User: The target is a WG repeat-containing protein from Eubacteriales.

Target sequence: MYDETITLFNRYEDQTGNVFWYPTVLQHVDLITDKVANIVRTGIDSADTASLHVAYTPDNGTIMVQGKKWLSPKAWKAQTNEELPGTITFANEDFFVLGDYCVKKEQAYLIDHNGVYVQDHEKRPIATIVERQMYGVVKDAEYTSRVDRGFYDYMNKKYDNVFSISNVGGPYRLIPHFEIGGK

Starting binder: SERLISAWVESKYSLDELAEKLADAWEVDPASAVRSPDGRSVTLTSDDGLEIYIELNPRTGEYFVEITRN

Computed backbone of the complex, before any changes:
């Protein structure tokens, strides 16, 4: 069916331990959740799992994923900062989310207990909700606070369809694609 | 507990001003405010279990706002 859009976040940790997330929006992927593919009569505590299929294009000995060169996790992490944004990998500790999180969204404002925008005496909103536009590198430290322990934790609490990559199959050559397990 | 608001926001108001305005908007006594030791966050609570938490991120100037009912 290859009709879903996801946003992948590749995790990069520099020599001093600072963590950065490199986003890629992937359109036309096949996402199957555990509720459909592996329905188990499980109870209340079953966590969602996901199976993500991503097609690639062979190009003169390289592997291209929707305009980005794919590199193995080791090769991807060995690149310079200038090279990382233009390439892609699939690795444990990466995560993806259902949807396009790089699209700028309309502004929203804080509400009161009645669902009405909170305004000052000039009838202007007191605060504007920041919609994170994931166009560039995400600094993990900017999502660390009393309540959030980094960008993955922030995203997983805020959105329902966030999946940490647990295994990666491929690149498969007979039908060019990757098979990515998420939970 | 129920999370009613969870968002990063931009505001021209200071931490204390934002706390006062949100307390008013959610009918919480502003006298309940407890400021963190480093001065970067404020928590307001009500007897009926509402909690307003506001934290300034000094790197961005943005506030994290979380409102929950316990």
């Amino acid at each position: 069916m290859y009709d879903e859009t996801i946003t992948l976040f590749n995790r990069y940790e520099d020599q001093t331990g600072n963590v950065f997330w490199y986003p890629t929006v992937l359109q036309h992927v096949d996402l199957i959740t555990d509720k459909v593919a592996n329905i188990v009569r499980t109870g209340i505590d079953s966590a969602d799992t996901a199976s993500l299929h991503v097609a690639y294009t062979p190009d003169n000995g390289t592997i291209m994923v929707q305009g980005k060169k794919w590199l193995s996790p080791k090769a991807w992490k060995a690149q310079t900062n200038e090279e990382l944004p233009g390439t892609i990998t699939f690795a444990n500790e990466d995560f993806f989310v259902l949807g396009d999180y790089c699209v700028k969204k309309e502004q929203a404002y804080l509400i009161d207990h009645n669902g009405v925008y909170v305004q000052d005496h000039e009838k202007r909103p007191i605060a504007t909700i920041v919609e994170r536009q994931m166009y560039g590198v995400v600094k993990d430290a900017e999502y660390t606070s009393r309540v959030d322990r980094g960008f993955y934790d922030y995203m997983n609490k805020k959105y329902d369809n966030v999946f940490s990559i647990s295994n990666v199959g491929g690149p498969y050559r007979l039908i060019p694609h990757f098979e990515i397990g998420g939970k | 507990s129920e999370r009613l608001i969870s968002a990063w926001v931009e505001s021209k108001y200071s931490l204390d001003e934002l706390a006062e305005k949100l307390a008013d908007a959610w009918e919480v006594d502003p006298a309940s405010a407890v400021r963190s030791p480093d001065g970067r966050s404020v928590t307001l609570t009500s007897d009926d279990g509402l909690e307003i938490y506001i934290e300034l991120n000094p790197r961005t100037g943005e506030y994290f706002v979380e409102i929950t009912r316990n």

All structures and effects on binding here are computed rather than measured. What would you expect from L18Q with E62Y in the first round?

Reply: Expect weaker binding, likely. Originally, binder Leu18 rests against target Ile126, while binder Glu62 meets target Val130 and forms a salt bridge with Arg132. The variant cannot be placed reliably, so neither mutation can be singled out. The starting binder remains the reference.

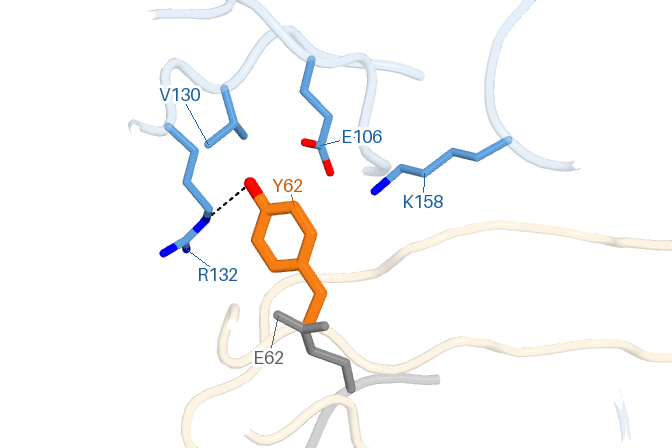
E62Y near target Val130 and Arg132, with the old side chain gray, the new one orange and target residues blue. Throughout, dashed lines are the polar contacts of just the one model drawn; a bond that most other predictions lack is treated as absent in the text.

User: Tell me what R3D with W8L does to affinity.

Reply: The pair is predicted to lower it. Trp8, on the binder's first strand, pairs its backbone with target Val130 and lies against Tyr154; binder Arg3 only grazes target Lys157. Losing the large ring may matter, but the variant has no dependable pose to show it.

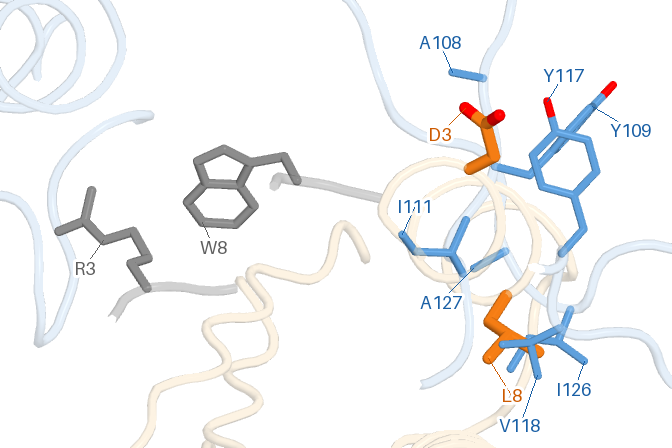
W8L and R3D laid onto the reference pose, with target Tyr109, Ile111, Tyr117 and Ile126.

User: Suppose W8R and Y53F were present. Would this become a poorer binder?

Reply: No, it is predicted to be about as good, and the reference stays. Besides binder Trp8, this replaces third-strand Tyr53, which leans on target Arg146. The new pose is uncertain, so contacts cannot explain the tolerance.

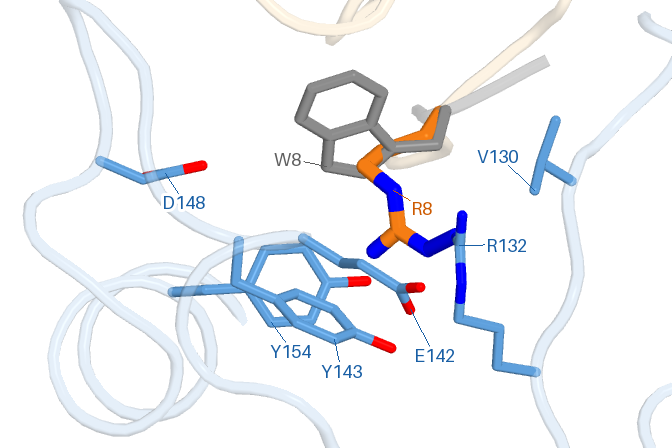
W8R with target Val130, Tyr143, Asp148 and Tyr154.

User: What would you expect from W8Y with Y53F?

Reply: Expect roughly unchanged binding, so neither is kept. Binder Tyr8 preserves the contacts with target Val130 and Tyr154 and adds a hydrogen bond to Asp148. Binder Phe53 leaves target Arg146 and only brushes Val147. Gain and loss may cancel.

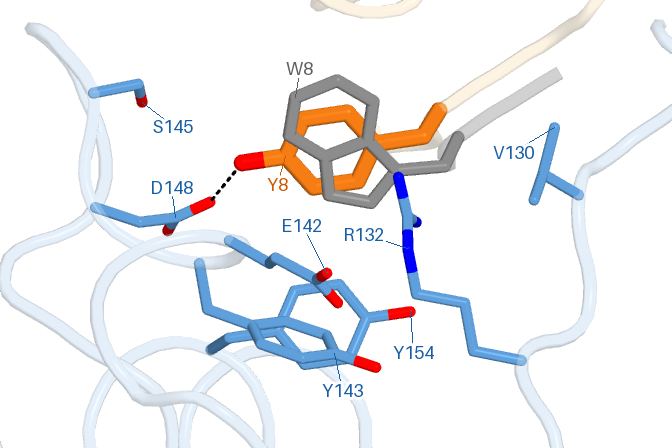
W8Y with target Val130, Asp148 and Tyr154.

User: Tell me what E27R with E62L does to affinity.

Reply: It raises predicted affinity, making this the reference. In a binder loop, Arg27 touches and hydrogen-bonds to target His113, as glutamate did. On the fourth strand, Leu62 gives up the salt bridge to target Arg132 and scarcely reaches Val130.

Elsewhere, binder Thr60 gains contact with target Glu142, binder Phe64 meets target Ser145, and binder Glu66 forms a salt bridge with target Arg146. These gains may outweigh the losses, which include packing by binder Trp8 and Glu10, but neither mutation can take sole credit.

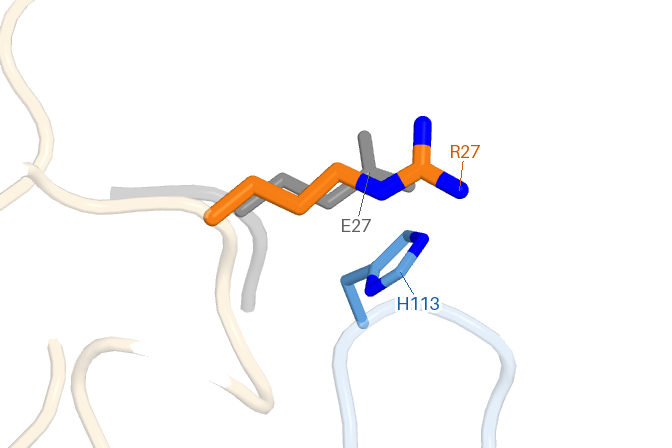
E27R beside target His113.

User: Suppose S6Y were added. Would binding suffer?

Reply: No, it is predicted to be far stronger, and S6Y joins the reference. Ser6, on the binder's first strand, has no steady partner. Tyrosine reaches target Val147, Tyr154, Lys157 and Lys158 and hydrogen-bonds to Asp148. Its ring probably covers nonpolar surface that serine cannot reach, while still offering a hydroxyl. Binder Arg3 also gains a hydrogen bond to the backbone of target Lys157.

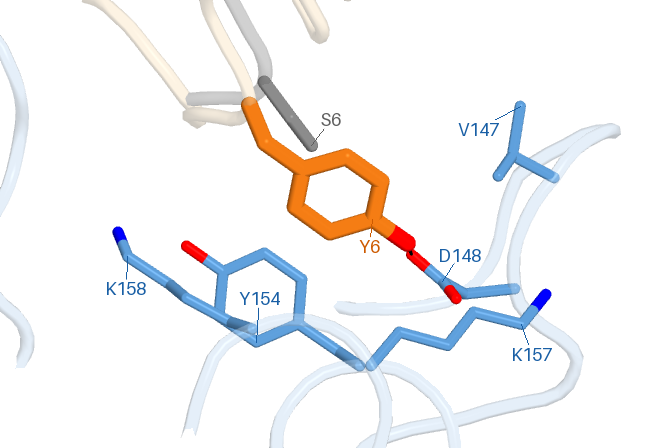
S6Y among target Val147, Asp148, Tyr154, Lys157 and Lys158.

User: What would you expect from L22F with E55S?

Reply: Expect much weaker binding. Leu22, on the binder's helix, sits against target Leu110 and Ile126; binder Glu55 touches target Ser145 and hydrogen-bonds to the Arg146 backbone. Phenylalanine might crowd its site and serine might fall short, but no trustworthy pose emerges to confirm either.

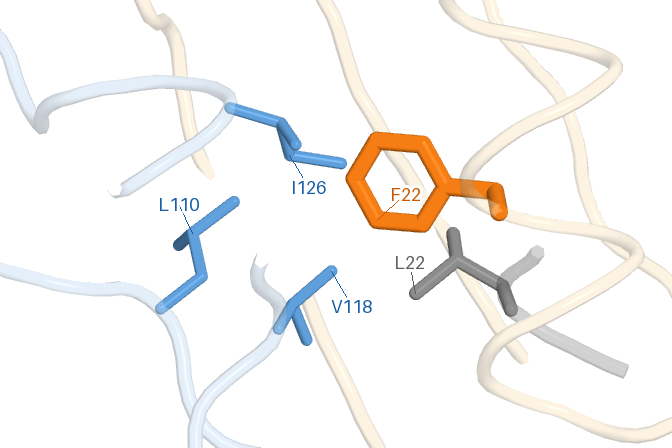
L22F with target Leu110, Val118 and Ile126.

User: Tell me what L18M does to affinity.

Reply: It leaves predicted affinity about unchanged and is not kept. Binder Leu18 presses on target Ile126, whereas methionine skims Leu110, Ile126 and Ala127. Another nonpolar side chain seems acceptable here, even though binder Lys12 loses its salt bridge to target Asp120.

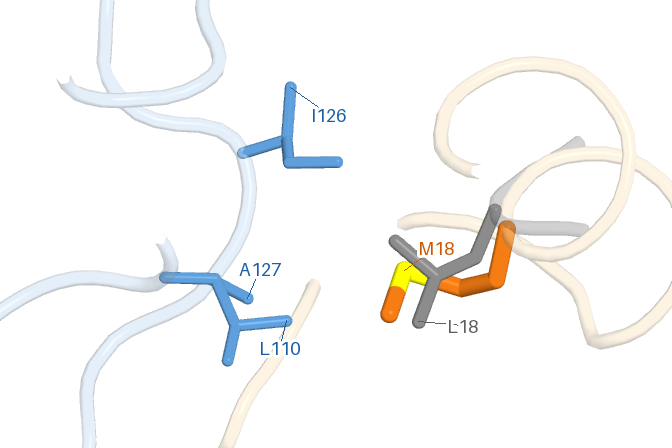
L18M with target Leu110, Ile126 and Ala127.

User: Suppose W26H and R27S were present. Would the binder be poorer?

Reply: Yes, far poorer in the prediction. Trp26, ending the binder's helix, covers target Ile111, Asp112 and His113 and hydrogen-bonds to the Ile111 backbone. Histidine merely grazes target Val118, and binder Ser27 loses arginine's hold on target His113. The smaller side chains probably cannot span this patch, though their separate effects are unknown.

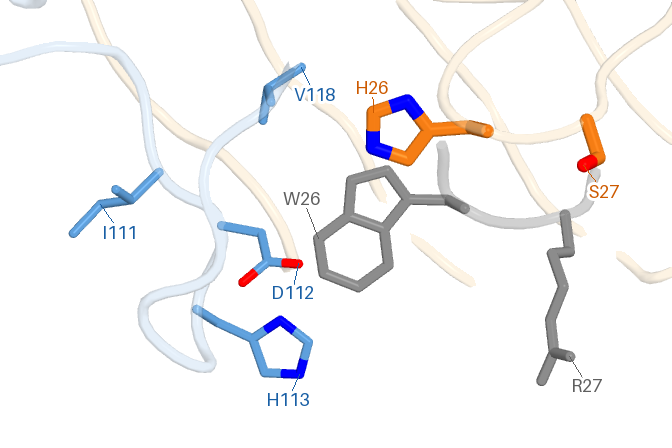
W26H and R27S with target Ile111, Asp112, His113 and Val118.

User: What would you expect from Y53F alone?

Reply: Expect much weaker binding. Binder Tyr53 now contacts target Arg146 and Val147. Phenylalanine keeps only Arg146, and binder Tyr6 also loses Val147. The hydroxyl may help organize this patch when Tyr6 is present, which would fit the tolerance of Y53F in earlier pairs that still had Ser6.

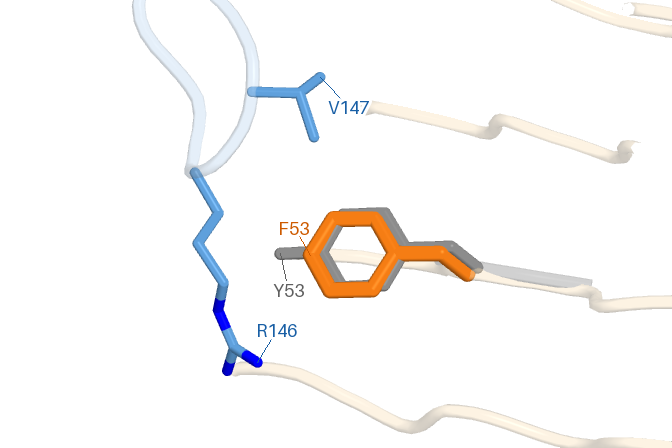
Y53F beside target Arg146 and Val147.

User: Tell me what N57L does to affinity.

Reply: It sharply lowers predicted affinity. Asn57, on the binder's third strand, lightly touches target Ala141, Glu142 and Thr144. Leucine finds no stable partner, the pose shifts, and binder Tyr6 loses target Val147 and Asp148. A small polar residue here may help seat the binder.

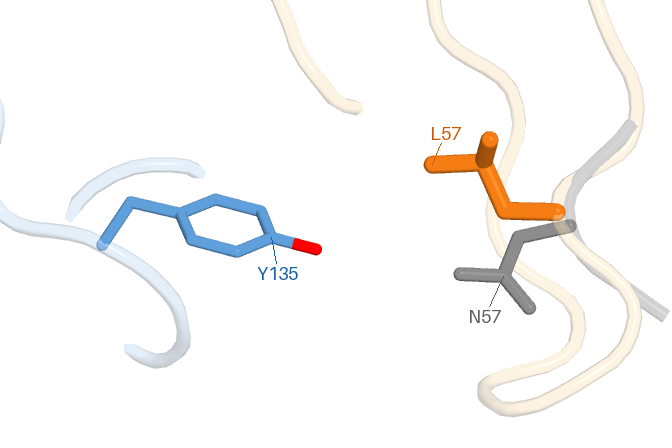
N57L with target Tyr135, the reference binder laid onto the new pose.

User: Suppose E10L and Y13F were present. Would binding weaken?

Reply: Yes, it is predicted to. Binder Leu10 retains glutamate's backbone hydrogen bond with target Thr128. In the same loop, Phe13 stays against target Ile126 but lacks the hydroxyl that bonded to Asp120. Either that loss or a greasy side chain at position 10 could be responsible.

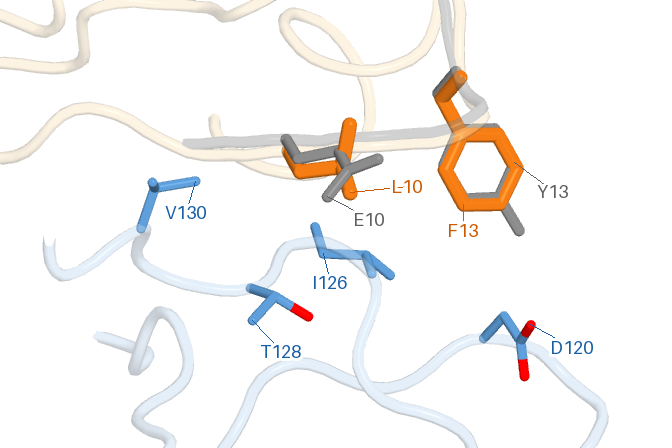
E10L and Y13F with target Asp120, Ile126, Thr128 and Val130.

User: What would you expect from V65D?

Reply: Expect far weaker binding. Val65, on the binder's fourth strand, only just reaches target Leu110, and the variant has no reliable pose. Aspartate may be costly because it puts charge near a nonpolar surface and suits strands poorly.

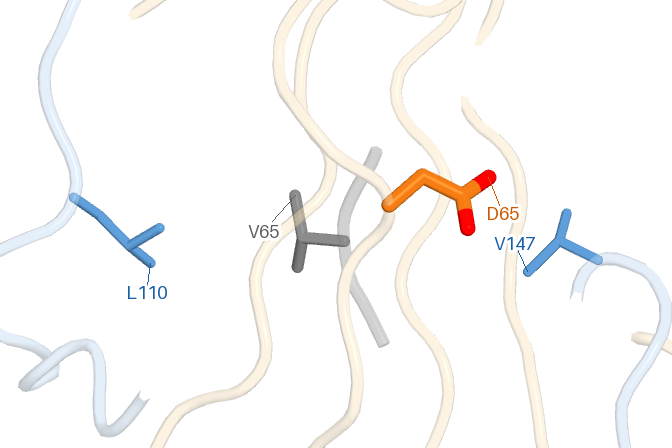
V65D with target Leu110 and Val147.

User: Tell me what V9L with L62N does to affinity.

Reply: It raises predicted affinity, and both enter the reference. Binder Leu9 keeps valine's contacts with target Leu110, Ala127 and Ile129 but drops Thr128. Binder Asn62 only brushes target Val130, where leucine sat firmly in the previous reference, and binder Lys12 and Tyr13 lose their bonds to target Asp120. Leu9 may fill its nonpolar site better, but the contacts do not explain the gain.

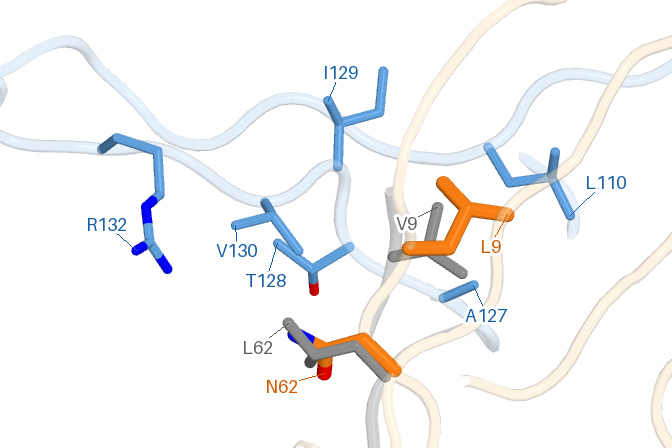
V9L and L62N with target Leu110, Ala127, Ile129, Val130 and Arg132.

User: Suppose W8F and E10D were present. Would this be a poorer binder?

Reply: Yes, a poorer one by prediction, so the reference stays. Both positions keep their backbone bonds, and binder Phe8 meets target Tyr143, Thr144, Ser145 and Tyr154 as tryptophan does, adding packing against Val130. The cost may be indirect: binder Tyr6 and Tyr53 lose target Val147, and binder Arg3 loses its bond to target Lys157.

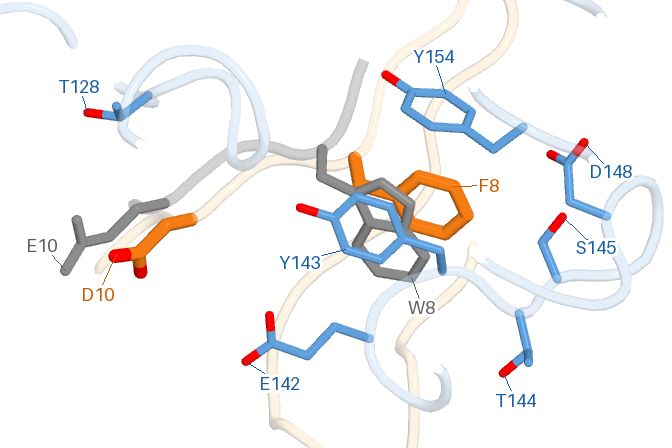
W8F and E10D with target Thr128, Tyr143, Thr144, Ser145 and Tyr154.

User: Which design is best overall?

Reply: The one carrying S6Y, V9L, E27R and E62N, the last by way of leucine. It is predicted to bind far better than the start, with a confidently modelled interface.

Final binder: SERLIYAWLESKYSLDELAEKLADAWRVDPASAVRSPDGRSVTLTSDDGLEIYIELNPRTGNYFVEITRN

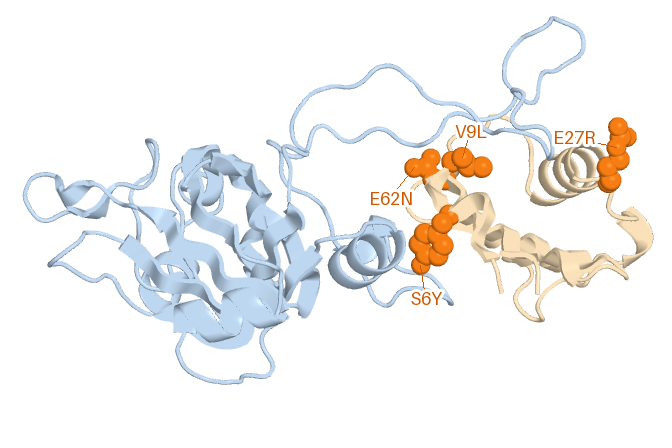
The final complex, with the target pale blue, the binder pale orange and side chains that differ from the start as orange spheres.

User: What does this target want from a binder?

Reply: The predictions favor backbone pairing from binder positions 8 and 10 to target Val130 and Thr128, with nonpolar Leu9 facing target Leu110 and Ile129. They also favor large aromatics on the binder: Tyr6, the clearest single gain, by target Val147, Asp148 and Tyr154; Trp8 by Tyr143 and Tyr154; Trp26 across Ile111 to His113; and Tyr53 against Arg146 and Val147. Among polar binder residues, Arg27 bonds to target His113, while Glu55 and Asn57 reach the target's backbone. Salt bridges to target Asp120 and Arg132 appear dispensable.

In the binder, the predictions argue against aspartate at 65, leucine at 57 and removing the Tyr53 hydroxyl once Tyr6 is present. Shrinking positions 26 and 27 together, or combining L22F with E55S, is also strongly disfavored, though only as pairs were these assessed.